The target was an Asp23/Gls24 family envelope stress response protein from Clostridia, and the sequence used may be one domain of it. The binder was a nanobody of 125 residues. Both chains are numbered sequentially from the first residue shown.

Target sequence: MTEIKGSHFIADEVIAAIAINAAQEIDNITIVTGIAEGFVEKFGRKQTRGIRVEQDEEGLKLEMKIIVYYGINIPEICGKVQDIIIKQVENLTGLKVISIDINVSGINTQSAALDTES

Starting binder sequence: QVQLVESGGGSVQAGGSLRLSCAASGTSFSAKSVGWFRQAPGKEREGVAALIGSTDIQYYADSVKGRFTVSLDNAKNTVYLQMNSLKPEDTALYYCAADGGNKYFGLYEEAYQYWGQGTQVTVSA

In the starting design, the third binding loop (CDR3) did most of the work. Backbone hydrogen bonds joined the binder's Lys103 to the target's Ile31, and the binder's Phe105 to Ile31 and Thr33, so the loop ran along a target strand. Around them, Asn102 reached Thr30 and Tyr69, the side chain of Lys103 bonded to the backbone of Gln24, and Tyr104 lay over Ile20, Ile31 and Thr33 while also bonding to Gln24. Tyr108 covered Thr33, Lys46 and Arg49. From the second loop (CDR2), Ile52 and Ile57 met the target's Ile67, and Tyr59 met Val32.

Structures and outcomes alike were computed, not measured: each effect came from comparing how a structure prediction model rated the interface with and without the change. Whether any of these designs really binds is unknown. The starting design served as the first template.

### Gln58 and Lys103

The first design combined glutamine 58 to arginine with lysine 103 to asparagine. Edited this way, the binder was predicted to hold the target less strongly, and the template stayed as it was. Gln58, in CDR2, had no lasting contact with the target. Lys103, in CDR3, had bonded through its side chain to the backbone of Gln24. The model could not place either new residue reliably, so there were no new contacts to interpret. Asparagine is shorter than lysine and uncharged, and may have lost that reach, but this pair could not show which mutation mattered.

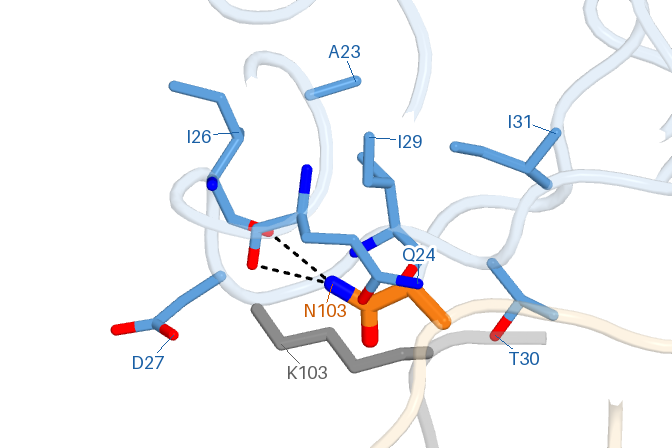
Close-up of lysine 103 to asparagine, with the old side chain in gray, the new one in orange and target residues, including Gln24, Ile26 and Ile31, in blue. Each close-up shows one of several predicted models, with close polar atoms joined by dashes; a bond that most other predictions lack is treated as absent in the text.

### Lys32 and Asn102

Next came lysine 32 to asparagine, in the first loop (CDR1), with asparagine 102 to glutamine in CDR3. Model output for the pair: impaired binding to the target. The template was kept. Lys32 had only grazed Gln110 and Ala113 of the target, whereas Asn102 had bonded to Thr30 through its backbone and to Tyr69 through its side chain. Glutamine carries the same amide on a longer side chain, so a change of length at position 102 may have disturbed these bonds. The variant's placement was too uncertain to confirm it, and the two mutations were not separated.

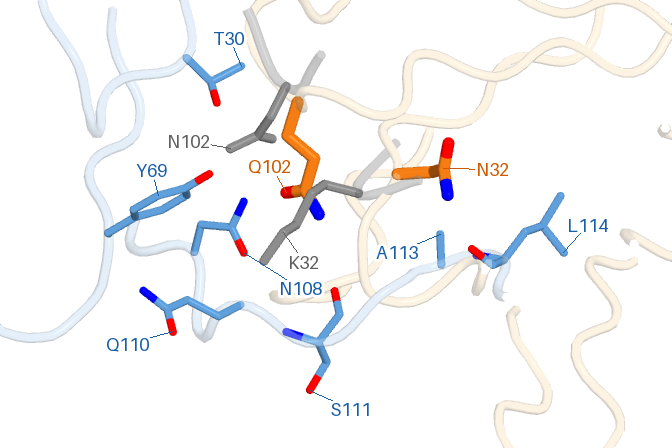
Close-up of asparagine 102 to glutamine and lysine 32 to asparagine, the variant laid onto the earlier design's pose, with target residues including Thr30, Tyr69 and Gln110.

### Lys103 alone

Here lysine 103 to asparagine was made by itself. Assuming the binder acquired it, the complex with the target was predicted to be less stable, and the template did not change. This showed that the asparagine was enough to weaken the predicted interface when its neighbors were Tyr104 and Gly106. The cost may again lie in giving up lysine's length and charge beside Gln24. With no dependable pose for the variant, that remained an inference.

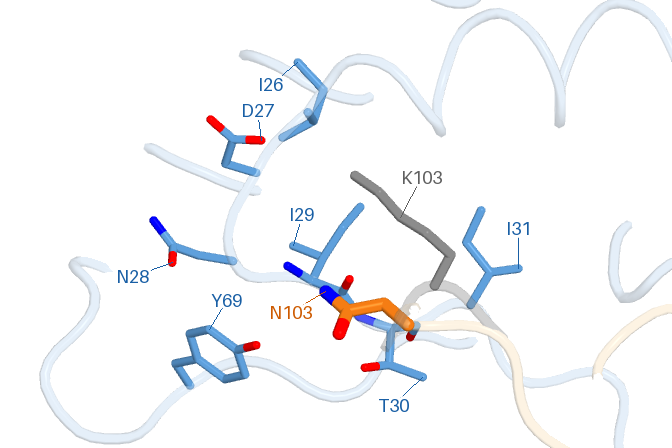
Close-up of lysine 103 to asparagine, the variant laid onto the earlier design's pose, with target residues including Ile26, Thr30 and Ile31.

### Lys103, Tyr104 and Gly106

The same asparagine at position 103 was then joined by tyrosine 104 to leucine and glycine 106 to serine. The predicted grip of this variant on the target tightened, and it became the new template. Asn103 now bonded through its side chain to the backbones of both Gln24 and Ile26, while its own backbone stayed paired with Ile31. Leu104 gave up Tyr104's contacts with Ile20 and Thr33 but still lay against Gln24 and Ile31. Ser106 sat near Thr33 and Gly34 without a firm contact.

Some bonds were lost, including those from Asn102 to Thr30 and Tyr69. Leucine, smaller than tyrosine and wholly nonpolar, may have suited Ile31 while leaving Asn103 room to settle. What can be said more firmly is that asparagine 103 depended on its company, because alone it had been predicted to weaken binding.

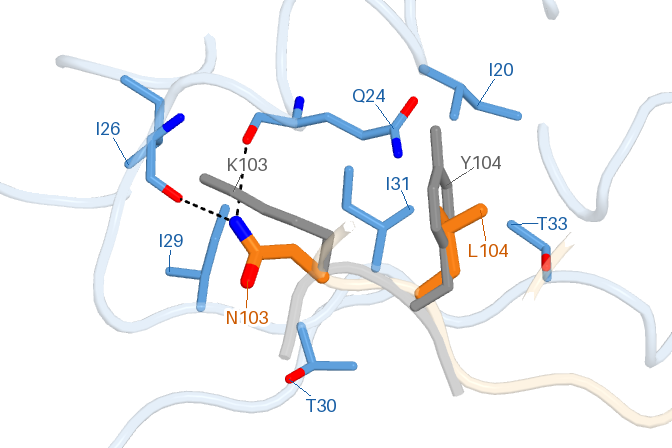
Close-up of lysine 103 to asparagine and tyrosine 104 to leucine, with target residues including Gln24, Ile26 and Ile31.

### Phe29, Leu51 and Ile52

This design carried phenylalanine 29 to tyrosine, leucine 51 to tryptophan and isoleucine 52 to glutamate. If the template were edited in this way, it was predicted to bind the target much less strongly, so it was left unchanged. In the template, Phe29 of CDR1 met Thr116 through both its ring and its backbone. In CDR2, Leu51 lay close to Ala113 and Ile52 rested on Thr30. No trustworthy position emerged for any of the three replacements. Putting a negative charge where a nonpolar side chain had been is a plausible cost, but the loss belonged to the group.

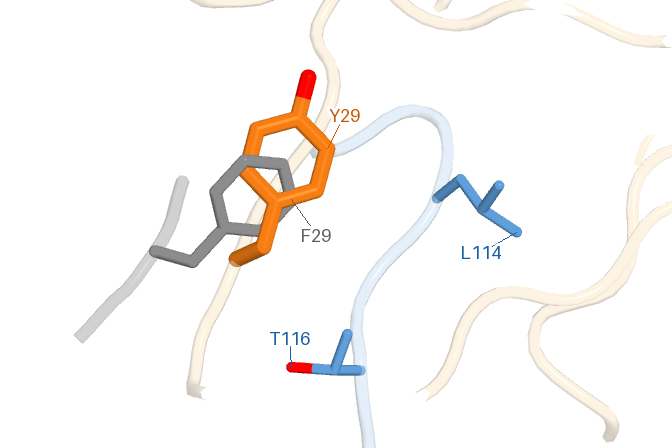
Close-up of phenylalanine 29 to tyrosine, with target residues Leu114 and Thr116.

### Phe105

Phenylalanine 105 to isoleucine was a single mutation in the middle of CDR3. Model output: improved binding to the target. The variant became the template. The backbone bonds from position 105 to Ile31 and Thr33 survived, and the new side chain rested against Thr30 and Val32. Elsewhere, Tyr59 gained contact with Ile67, and Ser106 now bonded to Thr33. A compact, nonpolar side chain probably fitted this stretch of strand better than a broad aromatic ring.

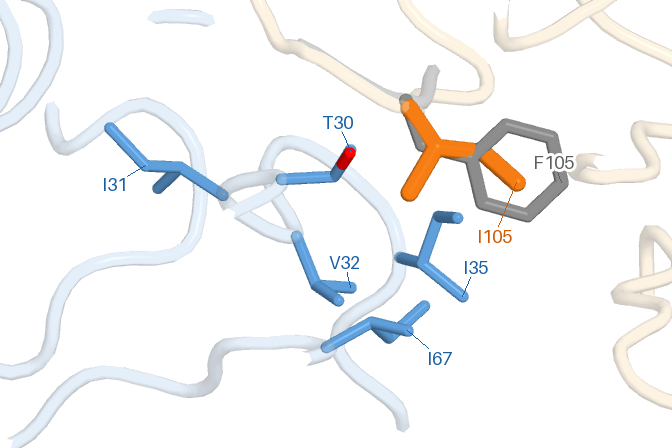
Close-up of phenylalanine 105 to isoleucine, with target residues including Thr30, Val32 and Ile67.

### Ala31 and Asn102

Alanine 31 to threonine, in CDR1, was paired with asparagine 102 to proline. With both in place, the complex was predicted to be less stable, and the template stood. Ala31 had been joined backbone to backbone with the target's Ala113 and Leu114, and Thr31 kept neither bond. Asn102 had bonded through its backbone to Gln24, while Pro102 only came near it. Proline's ring closes onto its own backbone, which makes it a poor hydrogen-bonding partner there. The whole binder also shifted, so the two effects could not be told apart.

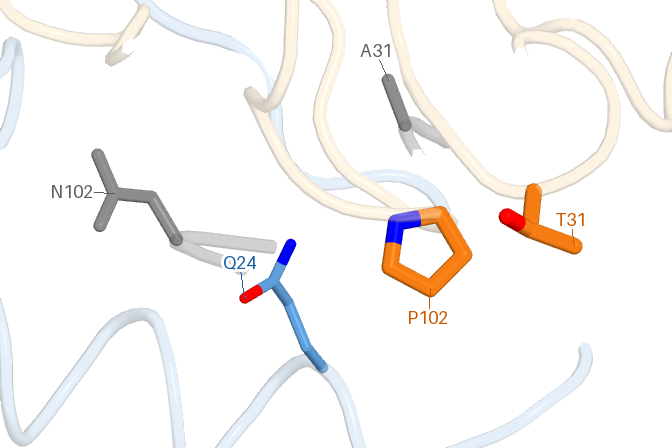
Close-up of alanine 31 to threonine and asparagine 102 to proline, the old binder laid onto the new pose, with target residue Gln24.

### Asp56

Aspartate 56 to glycine was tested alone in CDR2. The variant's predicted grip on the target loosened greatly, and the template was retained. Neither Asp56 nor Gly56 had a steady contact with the target, so the direct contacts do not explain the size of the loss. The binder did move: Tyr59 left Ile67, and both Asn102 and Leu104 let go of Gln24. Glycine's extra flexibility may have contributed.

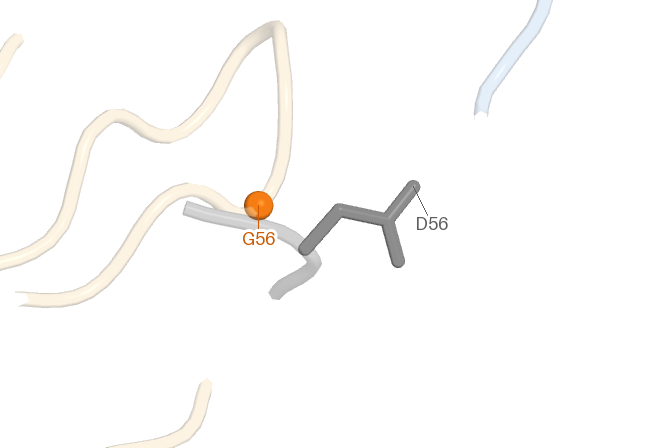
Close-up of aspartate 56 to glycine, the old binder laid onto the new pose, with no target residue close enough to be drawn.

### Ala31, Lys32 and Gly53

Alanine 31 to threonine returned, this time with lysine 32 to tyrosine and glycine 53 to alanine. Edited by all three, the binder was predicted to bind the target less strongly, and the template remained in place. Thr31 again lacked the backbone bonds to Ala113 and Leu114. Lys32 and Gly53 had both sat close to the target's 110 to 113 stretch, and their replacements found no lasting contact. The pose shifted, costing Ile52 its contact with Thr30 and Tyr59 its contact with Ile67. Added bulk at all three positions may have pushed the loops away, though no single mutation can be blamed.

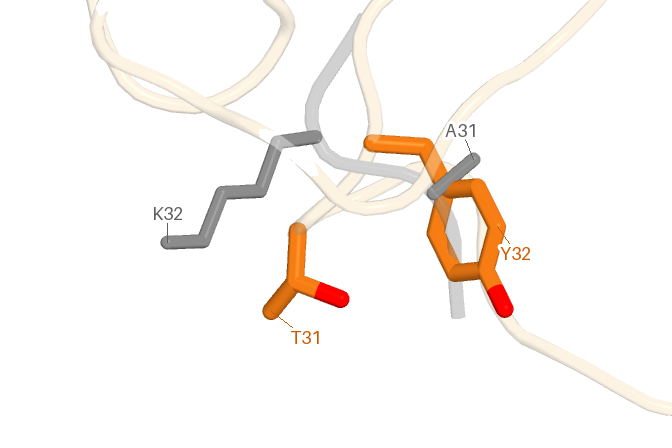
Close-up of alanine 31 to threonine and lysine 32 to tyrosine, the old binder laid onto the new pose, with no target residue close enough to be drawn.

### Leu107

Leucine 107 to aspartate changed one residue of CDR3. Model output: severely impaired binding to the target. The template was not replaced. Leu107 had lain against the target's Ile35, one nonpolar side chain on another. Aspartate brings a negative charge that such a neighbor cannot satisfy, which is the likely reason for the loss, although the variant itself could not be placed with confidence.

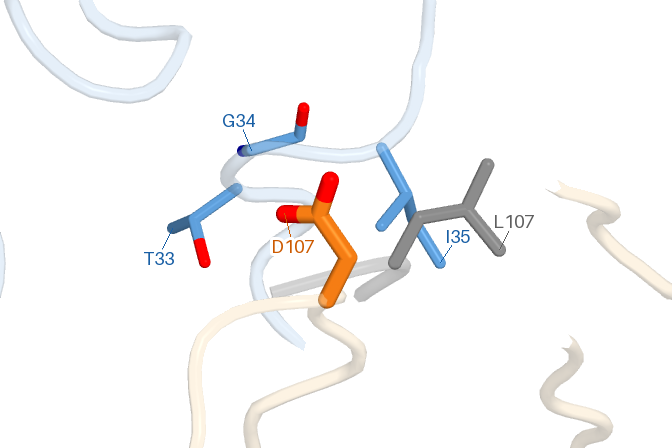
Close-up of leucine 107 to aspartate, with target residues Thr33, Gly34 and Ile35.

### Ile52

Isoleucine 52 to phenylalanine was also made alone. With it, the complex was predicted to be far less stable, so the template carried on. Ile52 had nestled among Thr30, Ile67 and Asn108 of the target. Phenylalanine is nonpolar too, so polarity does not account for the result; its larger ring may simply have been too big for the space. The variant's pose was too uncertain to show where the ring went.

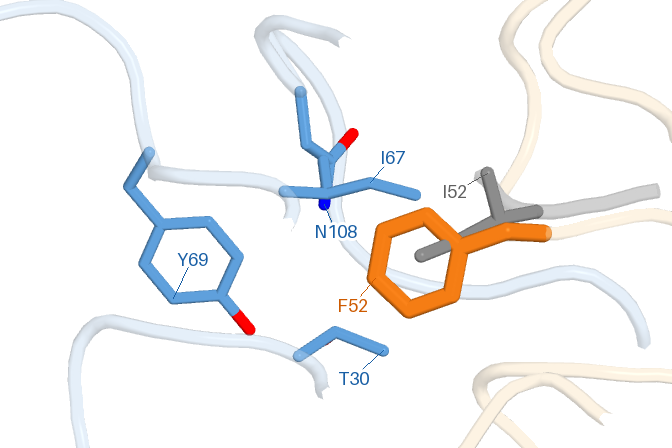
Close-up of isoleucine 52 to phenylalanine, with target residues Thr30, Ile67, Tyr69 and Asn108.

### Thr55 and Asp56

Threonine 55 to arginine was combined with aspartate 56 to glycine. The variant's predicted grip on the target tightened, and it became the template. Thr55 had made no steady contact. Arg55 formed a salt bridge with the target's Asp27, and its side chain also bonded to Thr30 and to the backbones of Asp27 and Ile29, while its backbone bonded to Asn108. Gly56 merely came close to Gln110 and Ala112.

The binder shifted again: Ile57 met Thr30 and Asn103 bonded to the side chain of Gln24, while Ile52 lost Thr30 and Leu104 lost Gln24. Glycine 56 alone had been predicted to weaken this same template greatly, so arginine 55 turned the result around, most likely through its positive charge opposite Asp27.

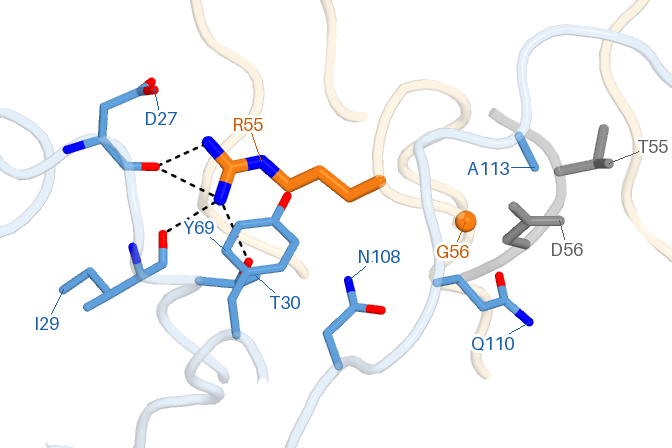
Close-up of threonine 55 to arginine and aspartate 56 to glycine, the old binder laid onto the new pose, with target residues including Asp27, Ile29, Thr30 and Asn108.

### Gly56, Tyr59 and Asn102

This design joined glycine 56 to leucine, tyrosine 59 to phenylalanine and asparagine 102 to arginine. So edited, the binder was predicted to bind the target much less strongly, and the template was kept. Phe59 stayed on Ile35 but exchanged Ile67 for Val32. Arg102 gained a backbone bond to Gln24, yet Asn103 lost its own bond to that residue's side chain. Ile105 came away from Ile35, and the backbone of Glu110 from Arg49. Leucine's bulk in place of glycine may have helped shift the pose, but the three mutations were never separated.

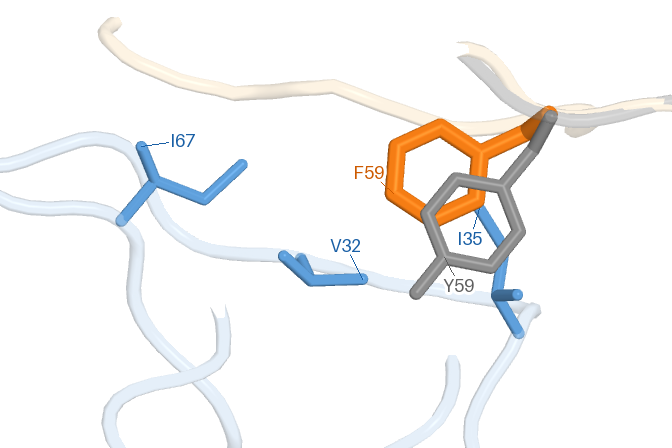
Close-up of tyrosine 59 to phenylalanine, the old binder laid onto the new pose, with target residues Val32, Ile35 and Ile67.

### Tyr59, Ser106 and Tyr108

Tyrosine 59 to valine, serine 106 to histidine and tyrosine 108 to phenylalanine were made together. Model output for the trio: badly impaired binding to the target. The template did not change. Val59 kept Ile35 but lost Ile67. Ser106 had bonded to both the side chain and the backbone of Thr33, and His106 only leaned against it. Phe108 held Gly34 and Arg49 but lost Thr33 and Gly50. The binder shifted, and Leu107 lost its backbone pairing with Thr33. Histidine's greater size may have displaced the loop, though the other two mutations could have done as much.

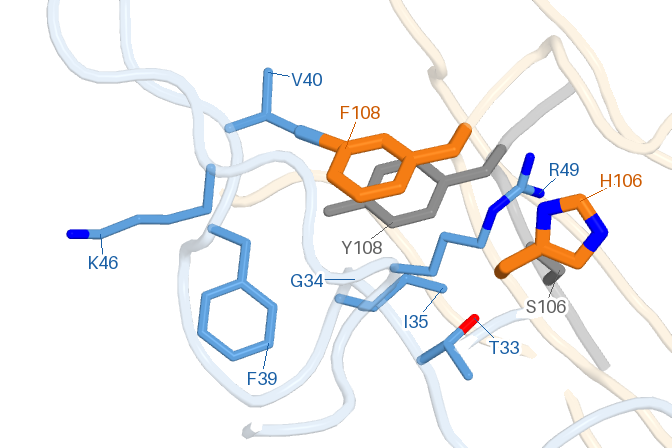
Close-up of tyrosine 108 to phenylalanine and serine 106 to histidine, with target residues including Thr33, Gly34 and Arg49.

### Tyr59, Asn103 and Leu107

Tyrosine 59 to tryptophan, asparagine 103 to histidine and leucine 107 to threonine formed another trio. With these mutations, the complex was predicted to be much less stable, and the template held. Tyr59 had covered Ile35 and Ile67. Asn103 had bonded through its side chain to Gln24 and to the backbone of Ile26, and Leu107 had rested on Ile35. None of the replacements could be placed reliably. Threonine is smaller and more polar than leucine, which suits Ile35 less well, but the share of each mutation is unknown.

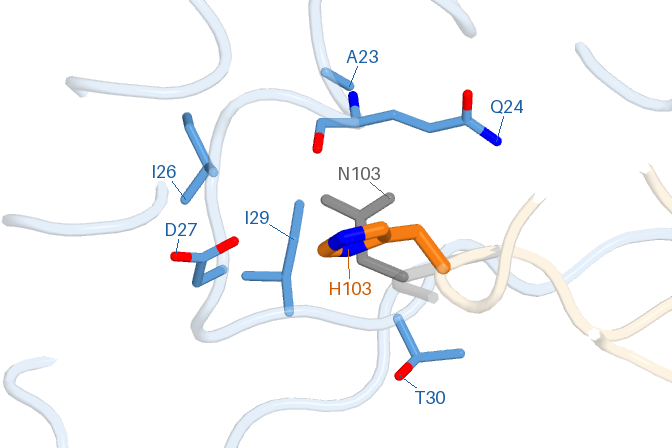
Close-up of asparagine 103 to histidine, with target residues including Gln24, Ile26 and Asp27.

### The best design

The best design overall was the one that added arginine 55 and glycine 56 to asparagine 103, leucine 104, isoleucine 105 and serine 106. It was predicted to bind far better than the starting design, with moderate confidence in its modelled interface.

Final binder sequence: QVQLVESGGGSVQAGGSLRLSCAASGTSFSAKSVGWFRQAPGKEREGVAALIGSRGIQYYADSVKGRFTVSLDNAKNTVYLQMNSLKPEDTALYYCAADGGNNLISLYEEAYQYWGQGTQVTVSA

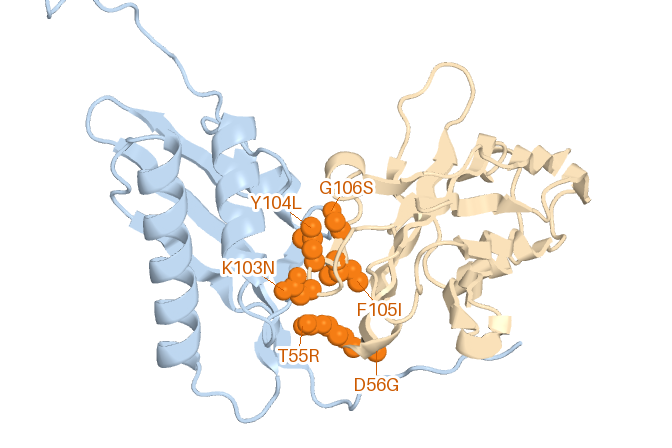
The whole final complex, with the target in pale blue, the binder in pale orange and the side chains that differ from the start as orange spheres.

### What this target wants from a binder

The predictions favor a CDR3 that runs along the target's strand from Thr30 to Thr33, held by backbone hydrogen bonds, with side chains that fit closely around it. Position 105 wants a compact nonpolar residue: isoleucine beat phenylalanine in a direct comparison. Position 107 wants leucine against Ile35. Aspartate there was costly by itself, and threonine failed in company. Position 103 favors asparagine, which reaches Gln24 and Ile26, but only alongside leucine 104 and serine 106, whose separate contributions are unknown.

In CDR2, the predictions favor a long, positively charged arginine at position 55 to meet Asp27. Glycine 56 is favored only in its company. Position 52 wants isoleucine, since phenylalanine alone was very costly and glutamate failed within a group. Tyrosine 59 is best left alone: phenylalanine, valine and tryptophan each appeared in designs that fared much worse, though never by themselves. With the same doubt, the predictions favor keeping alanine 31, asparagine 102 and tyrosine 108.

Above all, avoid negative charge beside the target's nonpolar residues, oversized side chains at snug positions, and changes that disturb the backbone pairing. A mutation should also be judged with its neighbors, since asparagine 103 and glycine 56 were each predicted to harm binding alone and yet belonged to the best design.